Mutations in an antibody Fv directed at RNA polymerase subunit delta

The binder covered a largely helical surface of DNA-directed RNA polymerase subunit delta from Mycoplasmatota, where acidic side chains lay among aromatic and aliphatic ones. All structures and binding effects described here were computed, not measured.

Target sequence: MKTMINLAKEILNNTKDLEFEEIFLYVKEHLYERWVKDLPKLSDEEEKNLLTKKRGELYKLLTVDSNFKRLNDGKWTTQVVDSIF

Starting Fv: VH: EVQLQESGPSLVKPSQTLSLTCSVTGDSVTEYRWSWIRKFPGNKLEYMGYIQGSGKTGYHPSLKSRISITRDTSKNQYYLQLNSVTTEDTATYYCASDLEGVWGAGTTVTVSS VL: DIVLTQSPATLSVTPGDSVSLSCRASQSVSAFLHWYQQKSHESPRLLIKYTSMLASGIPSRFSGSGSGTDFTLSINSVETEDFGMYFCQQAIQNPWTFGGGTKLEIK

Folding the sequences together gives this model.
């Protein structure tokens, strides 16, 4: 079973860097059904609120995990530059 | 191993409704995202829409007024309904598992008088 | 809608050749670009997902590269079973769209 952080590592290891929303899109494509599995059918507004919550969860995971770095342009990467300049 | 098979009529008259069934084995239609894709004469592919395991649907904007994708979880099937067809809807119709990239064999539907 | 332009339309090669197929997007699709193969009388088969991830069961002679608007599918040493149609598909923005395809045929 893949977690948010596993999926984020997977796409970023494949692609050098991405915007946060692009990472979230990848995570959502793989986990959405699990997020809603035990919920009644969501209205559009309820779905928007769920996705906002899940974005917050992913962002926190990226910021606390030392394997992820936020670049100056706001994109994220798992690549270690040979120096942190 | 997931497998998908389309079934339905091969000929539909203009202005009628095209109805197709996708039978799924190896996985449940209550999981993943399940789609309908069609291939026109001339090899142009069009992603028509999907139904998610949760039952939520999404449709191509040009089809939204006449398309419906539904499912029957007890039969492990999902369905395409396309209303008010014209000859331009003549195509091979595929059902597919989006994330696995597995497609059915396809069924050719001709819209003709 | 995001338009995907594939080139060339037809590529004639001899088995053993290495080839590259191009897909260009009308606006950035980030890494959200997939490649499918469709042989005669078969359904499409996923080859590459998210630009460069090899799909399950696909031989390593297939590879994908690119980003943003310019993408390449490469086949190192084409085999006889590789002849057929190749389509790219973007999955960044609804409606999801396909390219017009490249036909890989025997010279």
């Amino acid at each position: 079973m893949k977690t948010m952080i596993n999926l984020a590592k997977e796409i970023l290891n494949n692609t050098k860097d991405l915007e946060f929303e692009e990472i979230f899109l990848y995570v959502k494509e793989h986990l959405y059904e699990r997020w809603v599995k035990d919920l009644p059918k969501l209205s559009d507004e309820e779905e928007k609120n769920l996705l906002t919550k899940k974005r917050g969860e992913l962002y926190k995971l990226l910021t606390v995990d030392s394997n992820f770095k936020r670049l100056n342009d706001g994109k994220w990467t798992t690549q270690v530059v040979d120096s942190i300049f | 191993e997931v497998q998908l098979q389309e079934s339905g009529p091969s000929l539909v008259k203009p202005s009628q409704t095209l109805s197709l069934t996708c039978s799924v084995t190896g996985d449940s239609v209550t999981e993943y995202r399940w789609s309908w894709i069609r291939k026109f004469p001339g090899n142009k592919l069009e992603y028509m829409g999907y139904i998610q395991g949760s039952g939520k649907t999404g449709y191509h904007p040009s089809l939204k007024s006449r398309i419906s994708i539904t499912r029957d979880t007890s039969k492990n099937q999902y369905y395409l309904q396309l209303n008010s067809v014209t000859t331009e809807d003549t195509a091979t119709y595929y059902c597919a598992s989006d994330l696995e990239g597995v497609w059915g064999a396809g069924t050719t539907v001709t819209v003709s008088s | 809608d995001i338009v995907l332009t594939q080139s060339p339309a037809t590529l004639s090669v001899t088995p053993g050749d290495s080839v590259s197929l191009s897909c260009r997007a009308s606006q950035s699709v980030s890494a959200f670009l997939h490649w499918y193969q469709q042989k005669s009388h078969e359904s499409p088969r996923l080859l590459i997902k998210y630009t460069s991830m090899l799909a399950s069961g696909i031989p390593s002679r297939f590879s994908g590269s690119g980003s943003g608007t310019d993408f390449t599918l490469s086949i190192n040493s084409v085999e006889t079973e590789d002849f057929g149609m190749y389509f790219c598909q973007q999955a960044i923005q609804n409606p999801w769209t396909f390219g017009g395809g490249t036909k890989l045929e025997i010279k």

Residues are numbered sequentially along each chain. The prefixes H: and L: mark the heavy and light chains, and unprefixed residues belong to the target. Initially, the light chain covered the stretch from Glu10 to His30, while the heavy chain reached from Glu29 to Glu47. Each variant was built on the running best, at first the starting Fv.

The first variant, H:L99P, replaced a CDR-H3 leucine that rested against Glu29 and His30. In simulations of the complex, it bound about as favorably as the running best, and it was not kept. Proline only grazed those residues, and L:Tyr50 lost its hydrogen bond to Glu29. New salt bridges from H:Glu31 to Lys37 and from H:Arg33 to Glu29 may have compensated.

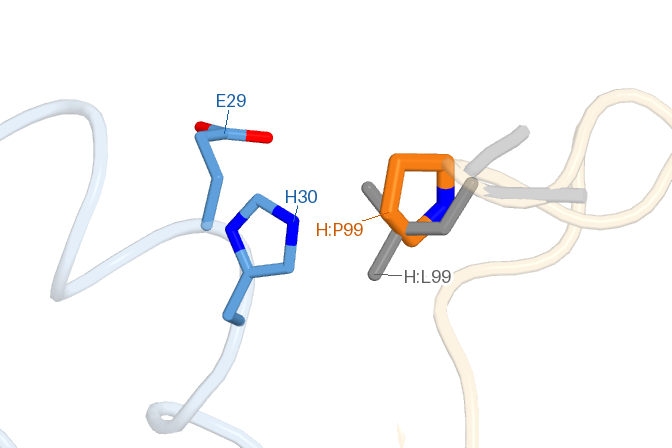
H:L99P beside Glu29 and His30, with the old side chain in gray, the new one in orange and target residues in blue. In every panel, a dashed line is a polar contact in that particular model; the text counts only contacts that most of the models share.

L:A31V changed a CDR-L1 alanine that lay against Thr15. The variant behaved as an improved binder in the predictions and became the running best. Valine reached Leu18 as well as Thr15, and H:Arg33 gained a salt bridge to Glu29, although L:Met53 left Tyr26. The small branched side chain probably covered this nonpolar patch more fully than a methyl group could.

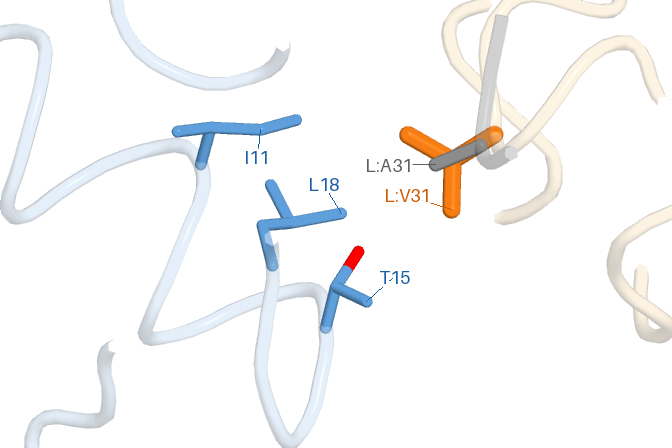
L:A31V with Ile11, Thr15 and Leu18.

H:Y32H+L:S30N+L:V31W altered that valine, a serine hydrogen-bonded to Glu22, and a CDR-H1 tyrosine at the fringe of Glu33. The predicted result was a large setback. The variant could not be placed reliably on the target, so its contacts were unknown. Tryptophan may have been too bulky, but its effect could not be separated from the other two.

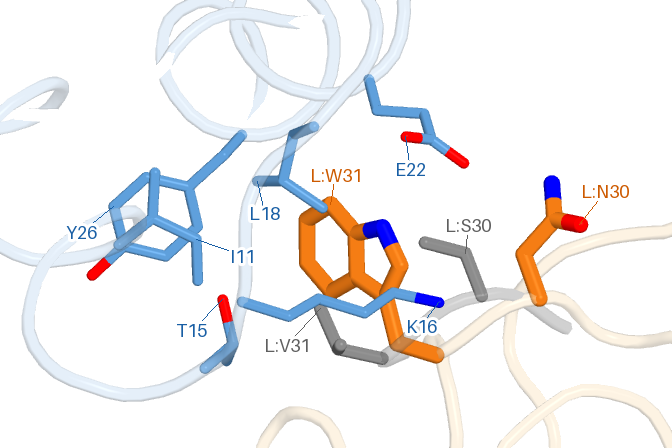
L:V31W and L:S30N with Ile11, Thr15, Leu18 and Glu22.

H:Y32L+L:F32L replaced the same tyrosine and a CDR-L1 phenylalanine that spanned Glu22, Leu25, Tyr26 and Glu29. This mutant was expected to bind far less avidly than the running best. L:Leu32 retained only Leu25, L:Val31 came away from Thr15, and a backbone hydrogen bond between L:Tyr50 and Asn14 disappeared. Losing the broad aromatic face was a plausible cause, though the heavy-chain mutation may have contributed.

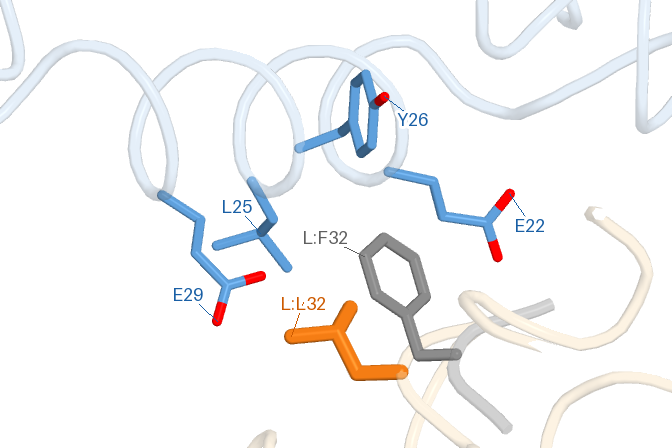
L:F32L with Glu22, Leu25, Tyr26 and Glu29.

H:Y32D+H:G53A changed the peripheral tyrosine and a CDR-H2 glycine whose backbone hydrogen-bonded to Glu33. The modelled variant was neither clearly stronger nor weaker and was set aside. Aspartate stayed marginal, while alanine kept the backbone bond and added packing against Glu33. However, H:Gln52 and H:Ser54 lost their hydrogen bonds to that glutamate, perhaps canceling any gain.

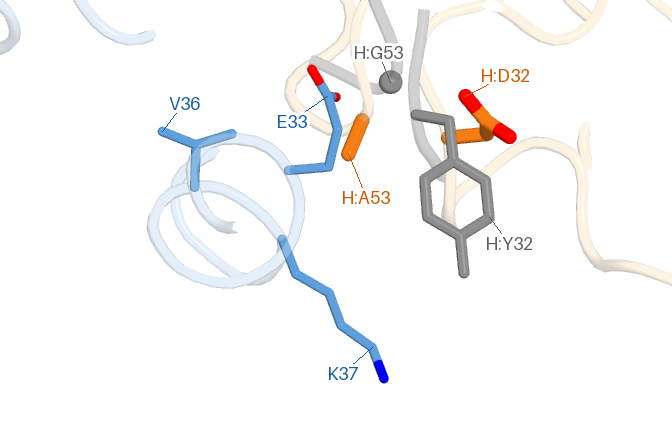
H:G53A and H:Y32D with Glu33, Val36 and Lys37.

H:Q52N+H:S54N+L:A91S replaced both of those CDR-H2 partners of Glu33, of which the glutamine also lay against the target's Tyr32, and a CDR-L3 alanine that skimmed Glu29. There was reason to expect stronger binding, and all three mutations were carried forward. H:Asn54 settled against Val36, but H:Asn52 and L:Ser91 made only slight contact, and the salt bridge from H:Arg33 to Glu29 vanished. These contacts did not readily explain the gain.

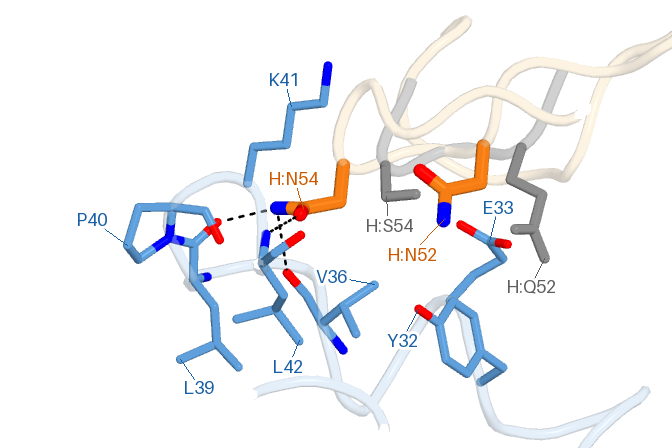
H:S54N and H:Q52N with Tyr32, Glu33, Val36 and Pro40.

H:G53Y+L:S52T changed the glycine bonded to Glu33 and a CDR-L2 serine hydrogen-bonded to Asn14. The simulated variant bound far less favorably than the running best. Threonine preserved the bond to Asn14. Tyrosine lay against Glu33 and Val36 but lacked the backbone bond, and H:Asn54 lost Val36. The large ring may have crowded the loop, although it was not tested alone.

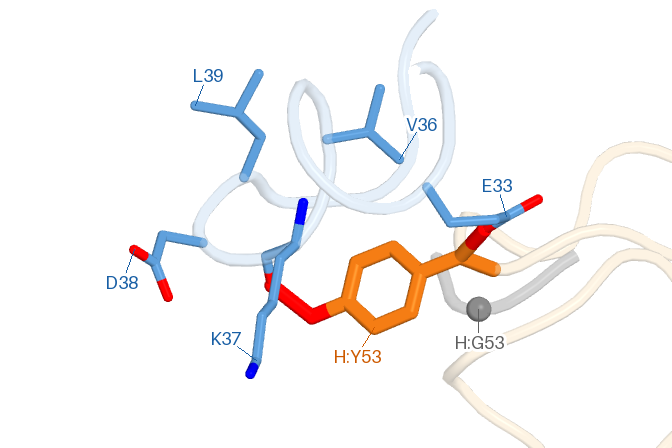
H:G53Y with Glu33, Val36 and Lys37.

H:Y32D+H:R33L replaced adjacent CDR-H1 residues, each in only glancing contact with Glu33. The variant behaved as a severely compromised binder in the calculations. Both new side chains remained marginal, while H:Leu99 lost His30 and L:Met53 lost Ile11. Because H:Y32D had appeared in a neutral variant, suspicion fell on removing the arginine, whose positive charge may have suited this acidic helix even without close contact.

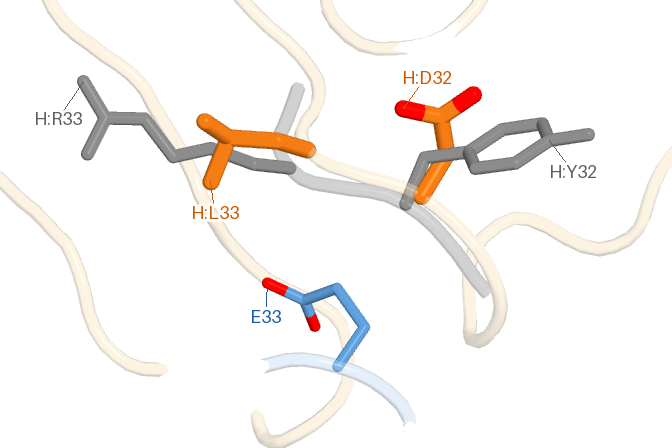
H:Y32D and H:R33L with Glu33.

L:M53F exchanged a CDR-L2 methionine that covered Glu10, Ile11 and Asn14. The computed outcome was a neutral change, and methionine was retained. Phenylalanine kept those contacts and added Tyr26. The site apparently accommodated either a flexible or an aromatic hydrophobic group.

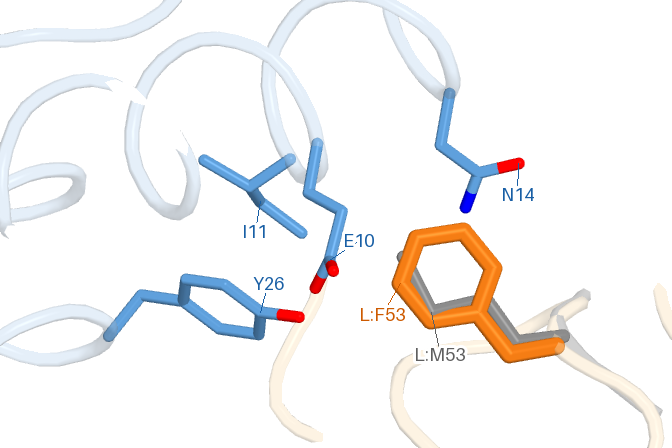
L:M53F with Glu10, Ile11, Asn14 and Tyr26.

H:Y32F+L:S30Q+L:I92D altered the tyrosine near Glu33, the serine bonded to Glu22, and a CDR-L3 isoleucine that brushed Leu25. This mutant was predicted to bind much less avidly than the running best. No dependable bound structure emerged. A longer side chain at Glu22 and an added negative charge near an acidic surface were both possible causes.

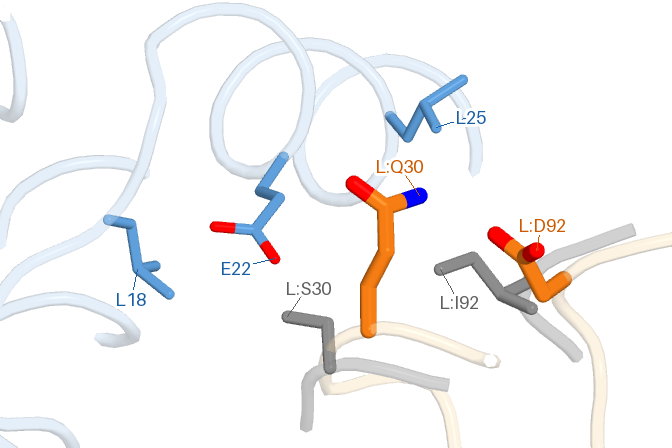
L:S30Q and L:I92D with Leu18, Glu22 and Leu25.

L:S30N was next made alone, replacing the serine that both hydrogen-bonded to and lay against Glu22. In the models it was by far the weaker binder. Asparagine kept both interactions, and the only loss was a contact between L:Val31 and Ile11, which hardly explained so large an effect. The position may have needed a compact side chain, consistent with both earlier variants that enlarged it.

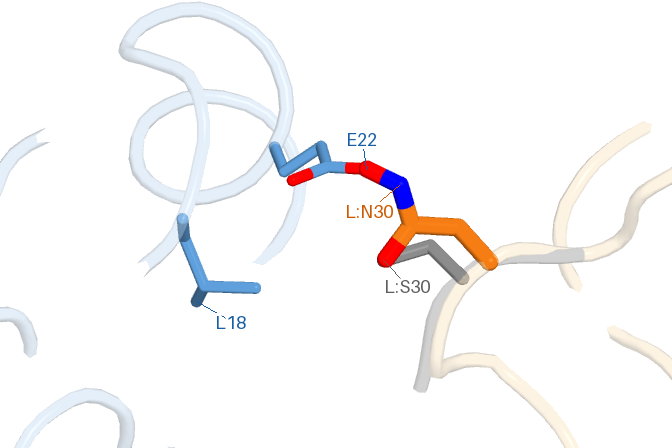
L:S30N with Leu18 and Glu22.

H:E31M+L:M53F combined the replacement of a CDR-H1 glutamate, then salt-bridged to Lys37, with that of the methionine over Glu10, Ile11 and Asn14. Binding was expected to be about unchanged, and the running best stood. Phenylalanine again reached Tyr26, while H:Met31 merely grazed Glu33. Since L:M53F alone had been neutral, the salt bridge probably contributed little.

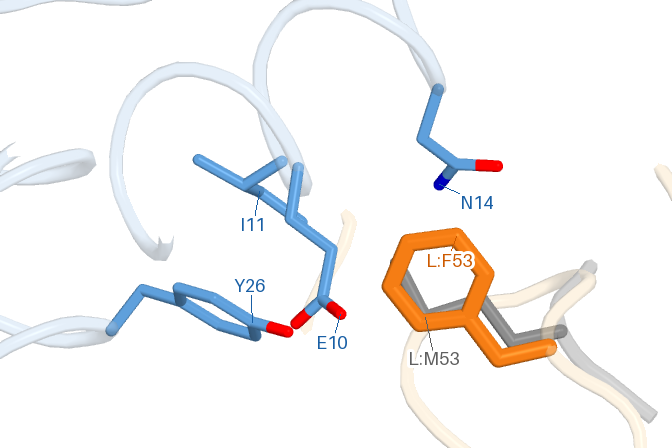
L:M53F, as part of the double variant, with Glu10, Ile11, Asn14 and Tyr26.

L:Y50H changed a CDR-L2 tyrosine that lay against Tyr26 and His30, hydrogen-bonded to Glu29 and made a backbone bond with Asn14. In simulations, the variant bound about as favorably as the running best and was not adopted. Histidine kept both bonds and the Tyr26 contact, trading His30 for Ile11. A smaller polar ring seemed able to do much the same work.

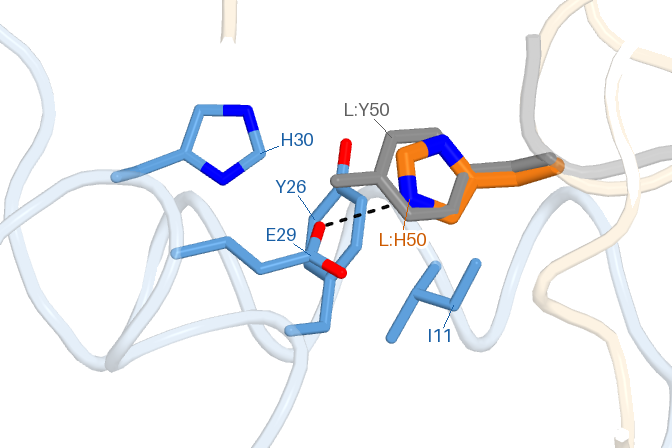
L:Y50H with Ile11, Tyr26, Glu29 and His30.

H:N54Y+L:I92E replaced the asparagine on Val36 and the isoleucine at the edge of Leu25. The variant behaved computationally as a badly compromised binder. Tyrosine still met Val36 and glutamate remained peripheral, but the light chain picked up contacts with Lys16, and L:Met53 lost Ile11. Added bulk or charge repulsion may have shifted the fit; neither mutation was isolated.

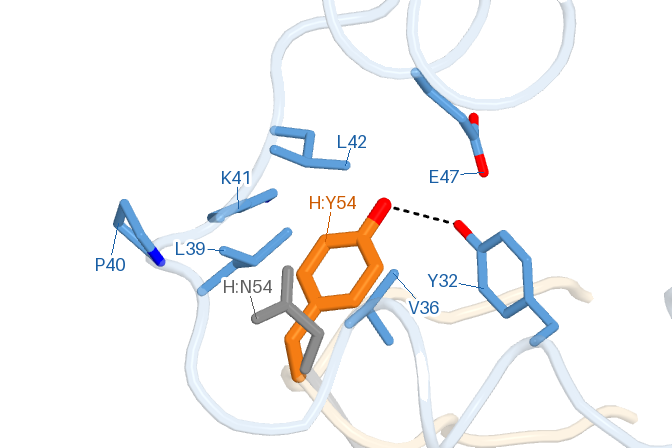
H:N54Y with Tyr32, Val36, Pro40 and Lys41.

H:G53A+H:K56N changed the glycine bonded to Glu33 and a CDR-H2 lysine that formed salt bridges with Asp44 and Glu47. The prediction was an improvement, and this variant became the running best. Alanine kept the backbone bond and nestled against Glu33 and Lys37. H:Asn56 gave up the salt bridges, instead contacting Lys41 and hydrogen-bonding to the backbone of Leu42, while H:Asn52 gained a hydrogen bond to Glu33. A closer fit of the whole loop probably outweighed the exposed charge pairs, though the credit could not be divided.

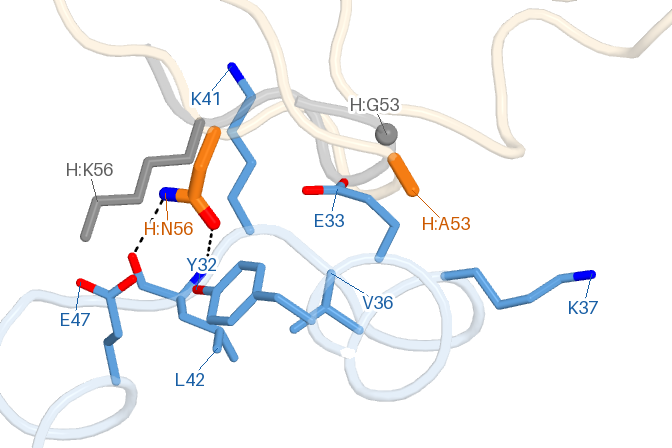
H:K56N and H:G53A with Glu33, Lys37, Lys41, Leu42 and Glu47.

L:Y50S replaced the tyrosine that engaged Asn14, Tyr26, Glu29 and His30. The mutant was expected to bind less avidly than the running best and was dropped. Serine scarcely reached the target and made neither hydrogen bond, and a new bond from L:Lys49 to His30 apparently did not compensate. Together with the histidine result, this suggested that the position needed the reach of a ring.

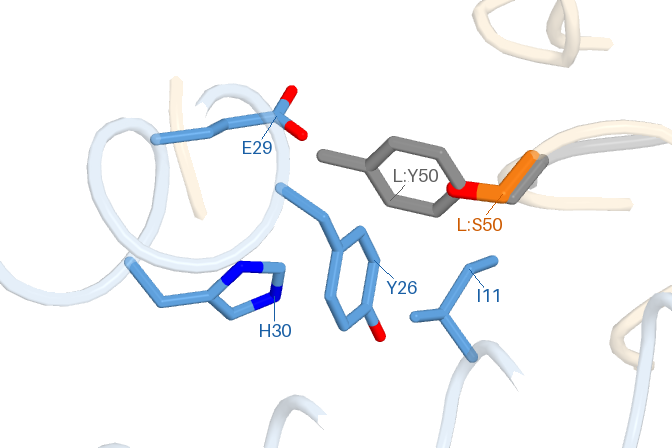
L:Y50S with Ile11, Tyr26, Glu29 and His30.

H:N52G+L:S91D changed the asparagine that lay on the target's Tyr32 and bonded to Glu33, and the serine that by now hydrogen-bonded to Glu29. The variant was modelled as the weaker binder and was not kept. Glycine had little contact left, aspartate put a negative charge beside Glu29, and H:Asn54 and H:Asn56 lost their bonds to the target backbone. Lost anchoring and repulsion could each have contributed.

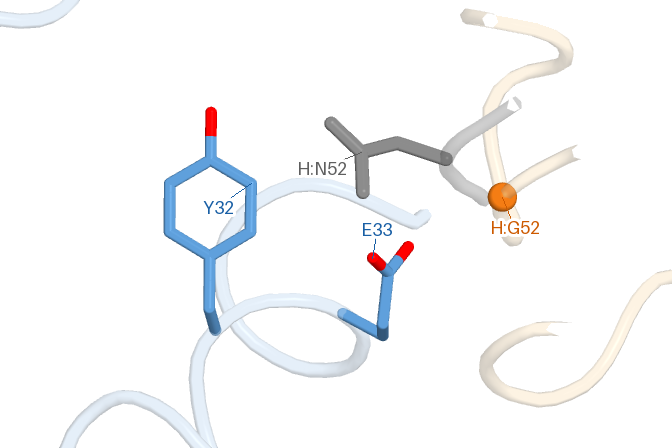
H:N52G with the target's Tyr32 and Glu33.

The best design overall carried H:Q52N+H:G53A+H:S54N+H:K56N+L:A31V+L:A91S. It was predicted to bind far better than the starting Fv, with a confidently modelled interface.

Final Fv: VH: EVQLQESGPSLVKPSQTLSLTCSVTGDSVTEYRWSWIRKFPGNKLEYMGYINANGNTGYHPSLKSRISITRDTSKNQYYLQLNSVTTEDTATYYCASDLEGVWGAGTTVTVSS VL: DIVLTQSPATLSVTPGDSVSLSCRASQSVSVFLHWYQQKSHESPRLLIKYTSMLASGIPSRFSGSGSGTDFTLSINSVETEDFGMYFCQQSIQNPWTFGGGTKLEIK

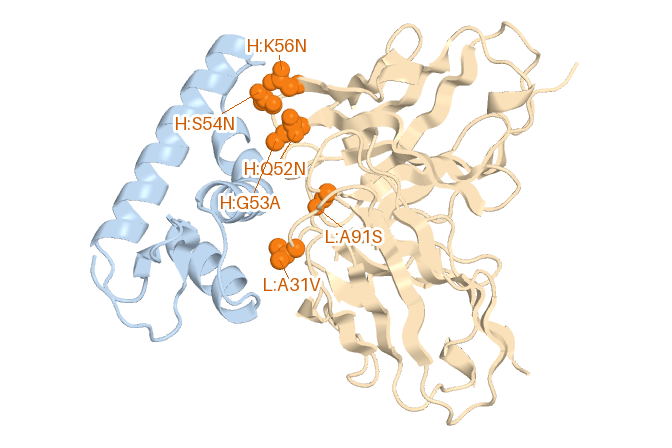
The final complex, with the target in pale blue, the binder in pale orange and the side chains that differ from the start as orange spheres.

On the light chain, the predictions favored a compact serine at L:30 against Glu22, valine at L:31 against Ile11 and Thr15, and phenylalanine at L:32 across Leu25 and Tyr26. They also favored a ring able to hydrogen-bond to Glu29 at L:50, either tyrosine or histidine, and accepted methionine or phenylalanine at L:53. Serines at L:52 and L:91 supplied hydrogen bonds to Asn14 and Glu29.

On the heavy chain, they favored short side chains in CDR-H2: asparagine at H:52 and alanine at H:53 around Glu33, and asparagines at H:54 and H:56 bonding to the backbone of Pro40 and Leu42. Arginine at H:33 appeared worth keeping, whereas the salt bridges from H:31 and H:56 seemed dispensable. The predictions argued against enlarging L:30 or shrinking L:50 to serine. Less certainly, because these mutations came only in combinations, they disfavored losing the ring at L:32, bulky aromatics at L:31, H:53 or H:54, and acidic residues at L:91 or L:92 facing this glutamate-rich surface.